# Side-chain changes in a minibinder against a WD repeat protein

Our target is a WD domain, G-beta repeat protein from the nematode order Rhabditida, and the sequence here may be just one domain of it. The site lies mostly on its C-terminal strands and their connecting loops.

Target sequence: MLNCRVYDLGRCQLVKKCITGIKHIGAMIPDVQGENLFVGGLDRKFVWLDLQLSNKPWKNFKHHNSAIRGVAYHKRYPLLATVSDDGTAMVYYARIHIDSFKDNEIYPVKRLRGHTMVDGLSMLDTVWHPTQPWLITAGADGTIALFSY

Starting minibinder, 73 residues: MFVKIPLGPIMEKLSPEERRRHVRLLVRILAKGIPASNLREVIKKYPPSTRRVLESALPAMLKIQRAMEAIMN

Folding the sequences together gives this model.
């Protein structure tokens, strides 16, 4: 069983166990409220856990052909990005609904390329611009790329 | 719009592992939205070895910020 544990550090208590199904995690981020978890694996798996719904993945994807090295969720827009050794970034529309009776939404929007592979690596990490829907990627080729609409 | 900027000769001379570590750091610094005028002050707070690499990449970081400003106009 492949697990992730959530702790309340102020009380030194385990709050939740979650089952990712990912053997070797390459990148992991929570949403702002700590109610969702996005996990990318070195085994190419990408999962979204809705922790209000279950301790098991709500969605899983295998759109990358190699290890996932970075995951980023935008603080303002419903945009999620994953980056991989396969030389691509995947951008998803990923809507988190505040109302627990509405289903969360996710679908792929665009696949991005821009970094040269070096020693089997390509995109090493990614972040979103803090306010704009612009993706910033770190390349193994010693470059930074900016993607905007 | 797609802009790709090389990070300079010191970055190119690093071992592959060190280069990857510093490129990831640069991306995270850019994500903070720090104004161009303040980047040097932020860089000065890092340990000397990291600071040397970041300072060598400062022209590239400024080019990226200028590209962002151009999109905003």
């Amino acid at each position: 069983m492949l697990n992730c544990r959530v702790y309340d550090l102020g009380r030194c208590q385990l709050v939740k166990k979650c089952i990712t199904g990912i053997k070797h995690i390459g990148a992991m981020i929570p949403d702002v409220q700590g109610e969702n978890l996005f996990v990318g694996g070195l085994d190419r798996k990408f999962v979204w856990l809705d922790l209000q719904l279950s301790n098991k993945p709500w969605k899983n994807f295998k759109h990358h052909n190699s290890a996932i090295r970075g995951v980023a969720y935008h603080k303002r827009y419903p945009l999620l990005a994953t980056v991989s050794d396969d030389g691509t970034a995947m951008v998803y529309y990923a809507r988190i609904h505040i109302d627990s009776f509405k289903d969360n939404e996710i679908y792929p929007v665009k696949r991005l390329r821009g970094h040269t592979m070096v020693d089997g690596l390509s995109m090493l990490d990614t972040v979103w611009h803090p306010t704009q829907p612009w993706l910033i990627t770190a390349g193994a080729d010693g470059t930074i790329a900016l993607f905007s609409y | 719009m797609f802009v790709k900027i090389p990070l300079g000769p010191i970055m190119e001379k690093l071992s592959p592992e060190e280069r990857r570590r510093h490129v990831r750091l640069l991306v995270r610094i850019l994500a903070k939205g720090i104004p161009a005028s303040n980047l040097r002050e932020v860089i000065k707070k890092y340990p000397p070895s990291t600071r040397r690499v970041l300072e060598s990449a400062l022209p590239a970081m400024l080019k990226i910020q200028r590209a962002m400003e151009a999109i905003m106009n």

The binder's first strand pairs with the target strand running from Gly142 to Ser148. Its second helix crosses target Leu124, Val127 and Ala138, and its fourth helix reaches target Trp134. Every structure and effect described here is a prediction, and none comes from a binding measurement. Each trial modifies the best design so far, which we call the baseline, and is judged against it.

1. We begin with M1W and V23Y, and the prediction is essentially unchanged. On the binder's first strand, Trp1 keeps the backbone hydrogen bond to target Ser148. On the second helix, Val23 rests against target Ala138, whereas Tyr23 reaches Leu124, Gly139, Ala140 and Gly142. Meanwhile, binder Leu30 loses target Ile144. The broader contact brings no net benefit, so the starting design remains the baseline.

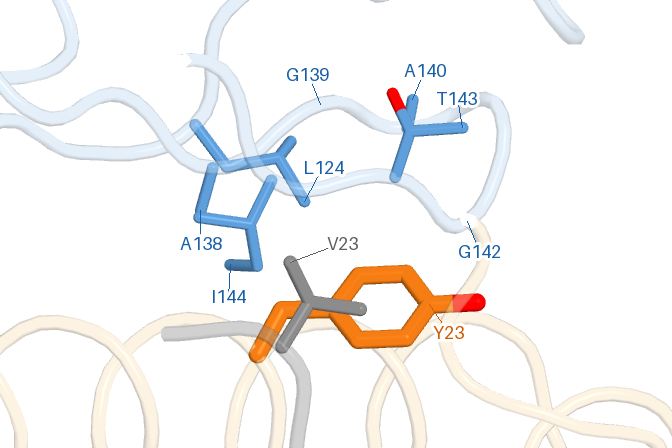
V23Y, with the old side chain in gray, the new one in orange, and target residues including Leu124, Ala138 and Gly142 in blue. These views use one predicted model apiece and draw its polar contacts as dashes; some don't hold up in repeat predictions, and the text doesn't count them.

2. At the same positions, M1F and V23L give a predicted loss. Binder Phe1 still pairs with target Ser148, but Leu23 only grazes the surface around target Ala138, and binder Val27 and Leu30 both lose target Ile144. The helix may sit less well, though we cannot separate the two changes. Size alone is a poor explanation, since the larger tyrosine is tolerated in trial 1.

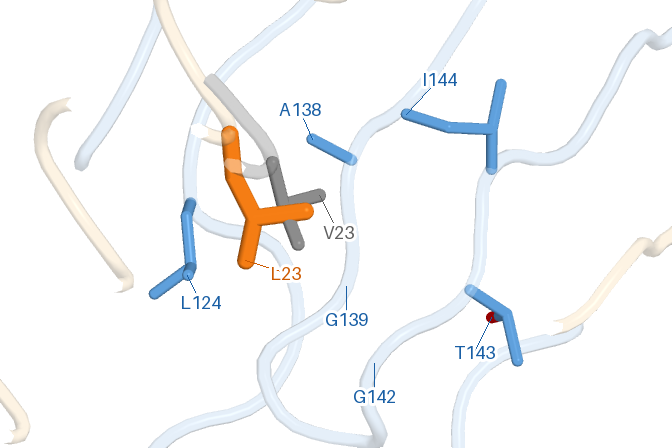
V23L beside target Leu124, Ala138, Gly139 and Ile144.

3. I5L makes no appreciable difference to the prediction. Either isomer on the binder's strand makes the backbone hydrogen bond to target Ile144, which may be why the branching matters little. Binder Val27 loses target Ile144, and binder Met72 loses target Gln132, at no evident cost. We keep Ile5.

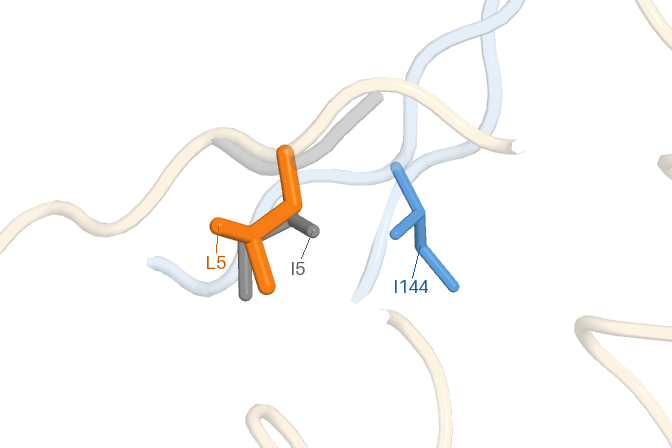
I5L next to target Ile144.

4. V3L and A31G together bring a predicted gain. Binder position 3 keeps its backbone pairing with target Leu146. On the second helix, Ala31 sits against target Val127, while Gly31 only brushes Val127, Trp128 and Pro130. Binder Phe2 and Val27 also shed some packing, so the contacts do not explain the gain. Removing a methyl group may ease a tight fit, but neither change is tested alone. Both enter the baseline.

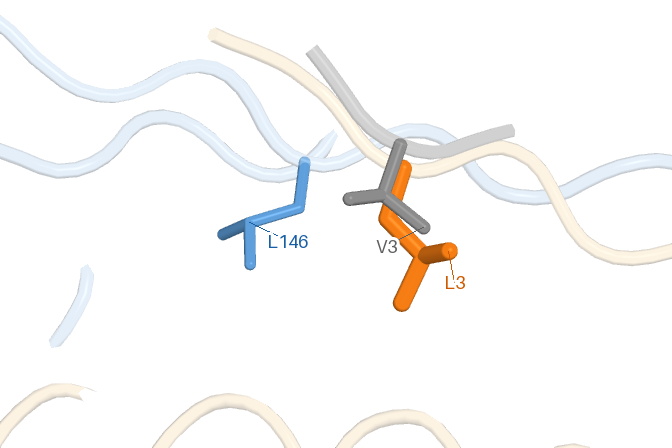
V3L next to target Leu146.

5. With L3Q, the prediction holds level. Binder Gln3 makes the same backbone bond to target Leu146 as leucine does, while contacts elsewhere come and go. A polar side chain serving as well as a hydrophobic one suggests that this position works mainly through its backbone. Leu3 stays.

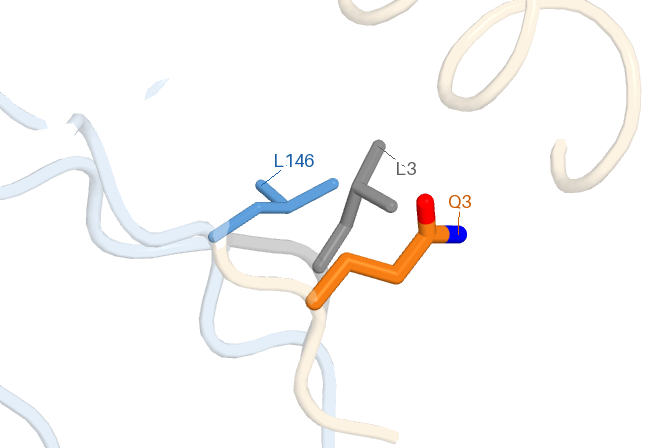
L3Q alongside target Leu146.

6. G31R produces a predicted loss. Binder Arg31 presses against target Val127, which glycine only skims, and binder Val27 regains target Ile144. So we have added contact and a poorer result. A likely reading is that a long, charged side chain is ill suited to this close approach to a hydrophobic valine. We keep Gly31.

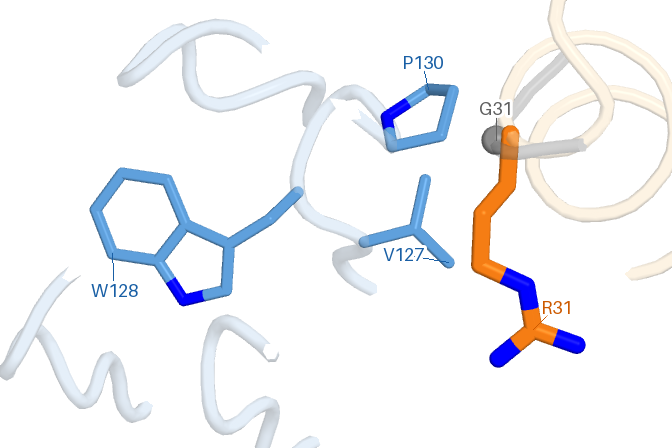
G31R near target Val127, Trp128 and Pro130.

7. L3K leaves the prediction about where it is. The backbone bond to target Leu146 persists, and binder Phe2 picks up target Gly114 and Ala145, as it does in trial 5. Even a positive charge is tolerated here, which supports a backbone role for position 3. The baseline is unchanged.

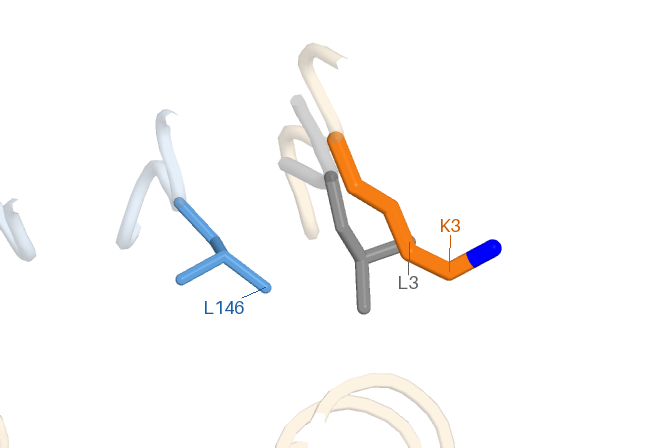
L3K beside target Leu146.

8. Next is R20N, and the result is a large predicted gain. On the binder's second helix, Arg20 lies against target Leu121 and Leu124, while the shorter Asn20 meets only Leu124. Binder Arg19 gains a hydrogen bond to the backbone of target Ala140, and binder Arg28 settles against target Val127. Taking a bulky, charged group away from the leucines plausibly lets its neighbours fit better. Asn20 is carried forward.

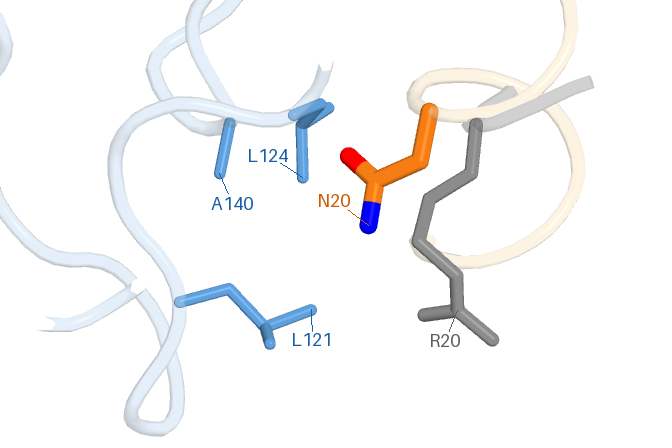
R20N with target Leu121, Leu124 and Ala140.

9. L7M is predicted to be neutral. In the loop after the binder's strand, Met7 keeps the backbone bond to target Gly142 and the contact with Ile144, while its other packing moves from Gly142 to Thr143. The second helix gains some contacts, and binder Met68 loses target Ile136. Either hydrophobic side chain seems adequate, and Leu7 remains.

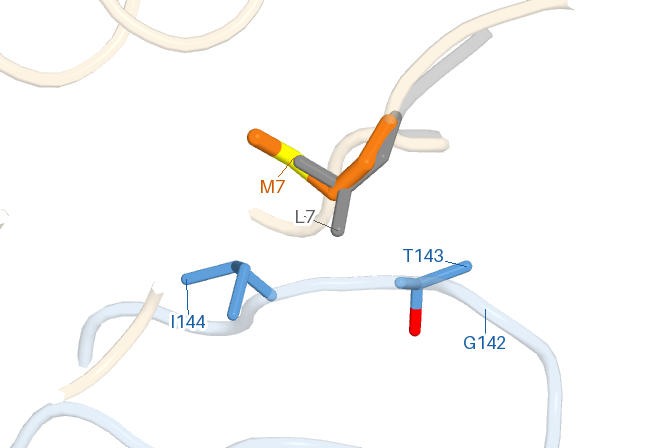
L7M beside target Gly142, Thr143 and Ile144.

10. Combining V27Y and G31Y leads to a large predicted loss. Binder Val27 fits against target Ile136, Thr137 and Ala138. Tyr27 spreads further, hydrogen bonding to the backbone of target Thr126 and Val127, and Tyr31 leans on target Val127 and Pro130. However, binder Lys4, Arg28 and Leu30 all lose packing. Two rings on the same helical face probably crowd the interface, though we cannot apportion the cost. Neither is kept.

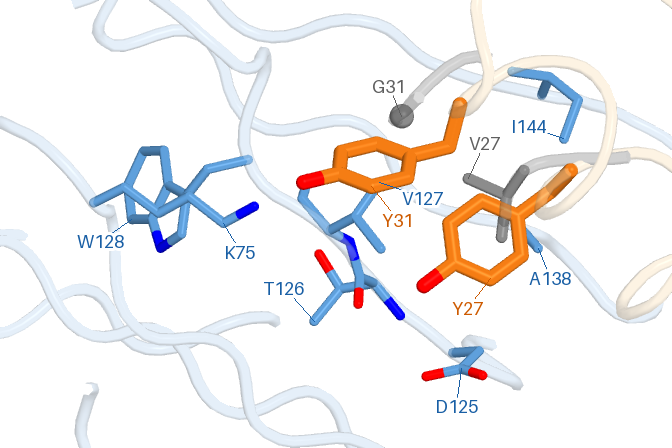
V27Y and G31Y among target residues including Asp125, Thr126, Val127 and Ala138.

11. On the fourth helix, M72W comes out as a predicted loss. Binder Met72 touches target His129, Gln132 and Trp134, but Trp72 retains only Gln132. Further off, the second helix gains some packing, while binder Arg19 loses its bond to target Ala140. A flexible methionine may follow this loop surface better than a rigid ring can. Met72 stays.

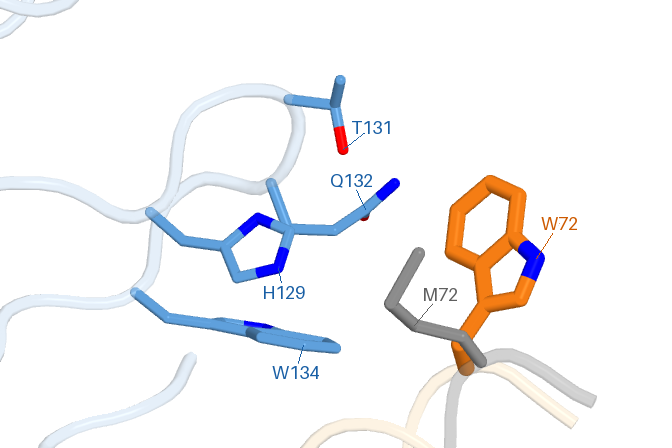
M72W near target His129, Thr131, Gln132 and Trp134.

12. F2L with M72L yields neither a predicted gain nor a loss. Binder Leu2 trades phenylalanine's backbone bond and packing with target Leu146 for contact with Phe147, and binder Met1 pairs with target Ser148. Binder Leu72 gives up target His129 but holds Gln132 and Trp134. Set beside trial 11, this hints that reaching Trp134 matters more than reaching His129. We retain the baseline.

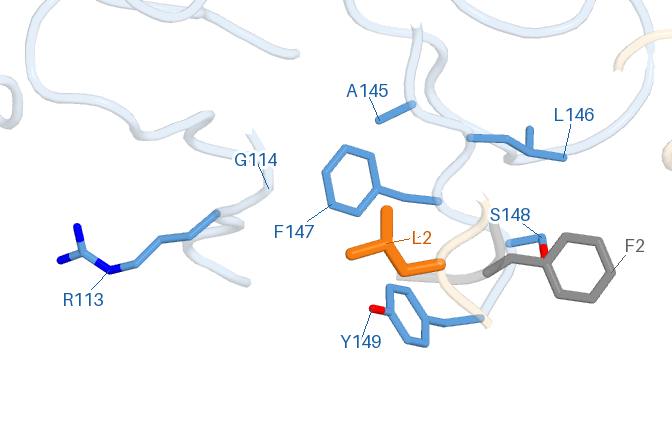
F2L with target residues including Gly114, Ala145, Leu146 and Phe147.

13. For F2W, the predicted result is much the same as the baseline. Binder Trp2 still lies against target Leu146, though without the backbone bond that Phe2 makes. This end of the strand appears to accept hydrophobic side chains of quite different sizes. Phe2 is kept.

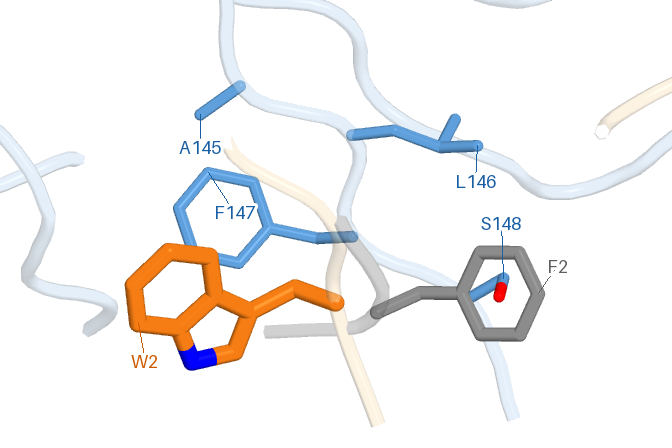
F2W along target Ala145, Leu146, Phe147 and Ser148.

14. L30M and I64V result in a predicted loss. Binder Leu30 and Ile64 converge on target Ile144 from the second and fourth helices. Met30 makes only glancing contact with target Ile136 and Ile144, and the shorter Val64 has no consistent partner on the target. Contacts also shift at the start of the binder's strand. Looser packing around Ile144 is a plausible cause, although either change could be responsible, and both are dropped.

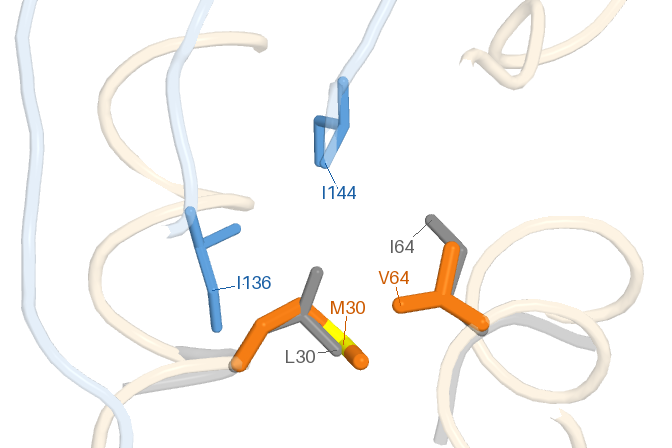
L30M and I64V around target Ile136 and Ile144.

15. L26I delivers a predicted gain. On the baseline's second helix, Leu26 hardly reaches target Ile144. Ile26 sits against it, and binder Val27 regains contact with it too. The two isomers are the same size, so the benefit probably comes from shape, with the branch nearer the backbone fitting this hydrophobic patch more closely. Ile26 joins the baseline.

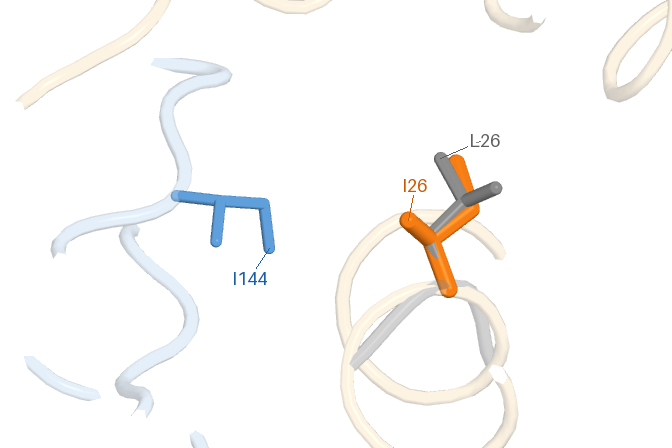
L26I beside target Ile144.

16. L3M has little predicted effect. Binder Met3 preserves the backbone bond to target Leu146, and the other contacts hold. Leucine, glutamine, lysine and methionine thus perform alike at this position, and we continue with Leu3.

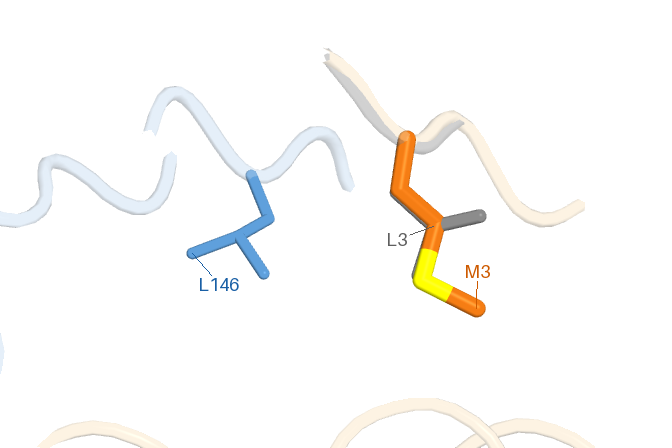
L3M next to target Leu146.

17. From N20W and G31I we get a large predicted loss. Binder Trp20 extends beyond target Leu124 to Leu121 and Ala140, hydrogen bonding to the latter's backbone, and binder Ile31 bears on target Val127. Meanwhile, binder Val27, Leu30 and Met68 lose target Thr137, Ile144 and His129, respectively. The effects are not separable, but they agree with trials 6 and 8, where the smaller residue is favored at each position. Neither change is adopted.

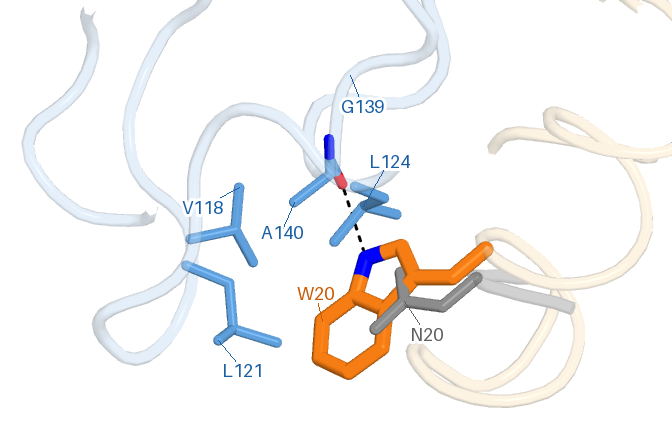
N20W among target Val118, Leu121, Leu124, Gly139 and Ala140.

18. P6N and I71T leave the prediction level. On the binder's strand, Pro6 and Asn6 both make only faint contact around target Gly142 and Thr143. On the fourth helix, Thr71 meets target Trp134 as Ile71 does, perhaps because the two share a branched shape. The baseline stands.

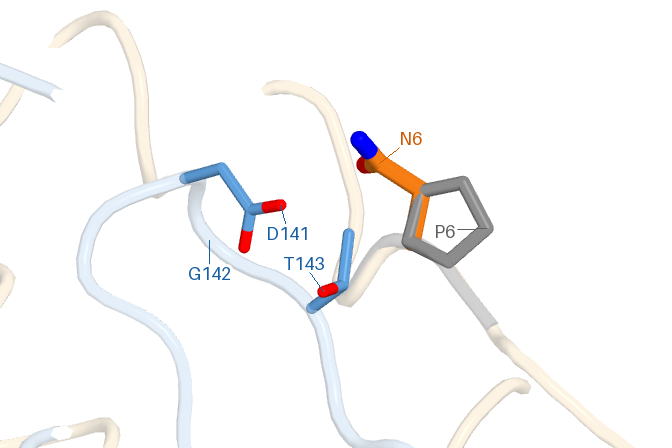
P6N near target Asp141, Gly142 and Thr143.

The best design overall comes from trial 15 and carries V3L, R20N, L26I and A31G. It shows a large predicted gain over the start, and its interface is modelled with confidence.

Final sequence: MFLKIPLGPIMEKLSPEERNRHVRLIVRILGKGIPASNLREVIKKYPPSTRRVLESALPAMLKIQRAMEAIMN

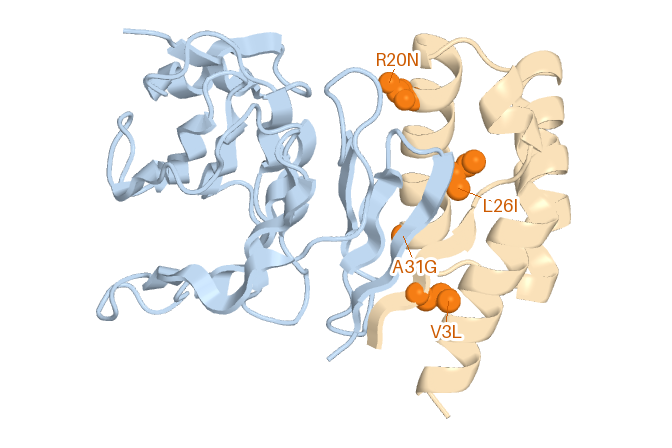
The whole final complex, with the target in pale blue, the binder in pale orange, and the side chains that differ from the start as orange spheres.

So what does this target want from a binder? The predictions favor a design whose backbone at positions 1, 3, 5 and 7 pairs with target Ser148, Leu146, Ile144 and Gly142. Side chains along this stretch have some freedom, especially at position 3. Beside it, the predictions favor close hydrophobic packing around target Ile144, supplied by binder Leu7, Ile26, Val27, Leu30 and Ile64. Binder Met68, Ile71 and Met72 cover target Trp134, with methionine or leucine suiting position 72.

The modelled interface also has salt bridges from binder Lys4 to target Asp141 and from binder Arg24 and Arg28 to target Asp125, though no trial tests them.

On the binder's second helix, the predictions favor compact residues: asparagine at 20, valine at 27 and glycine at 31. They argue against bulk at 20 and 31, paired tyrosines at 27 and 31, tryptophan at 72, and looser packing around target Ile144. A larger side chain that touches more of this target often does so while its neighbours lose their hold, so judge each change by how the whole interface fits.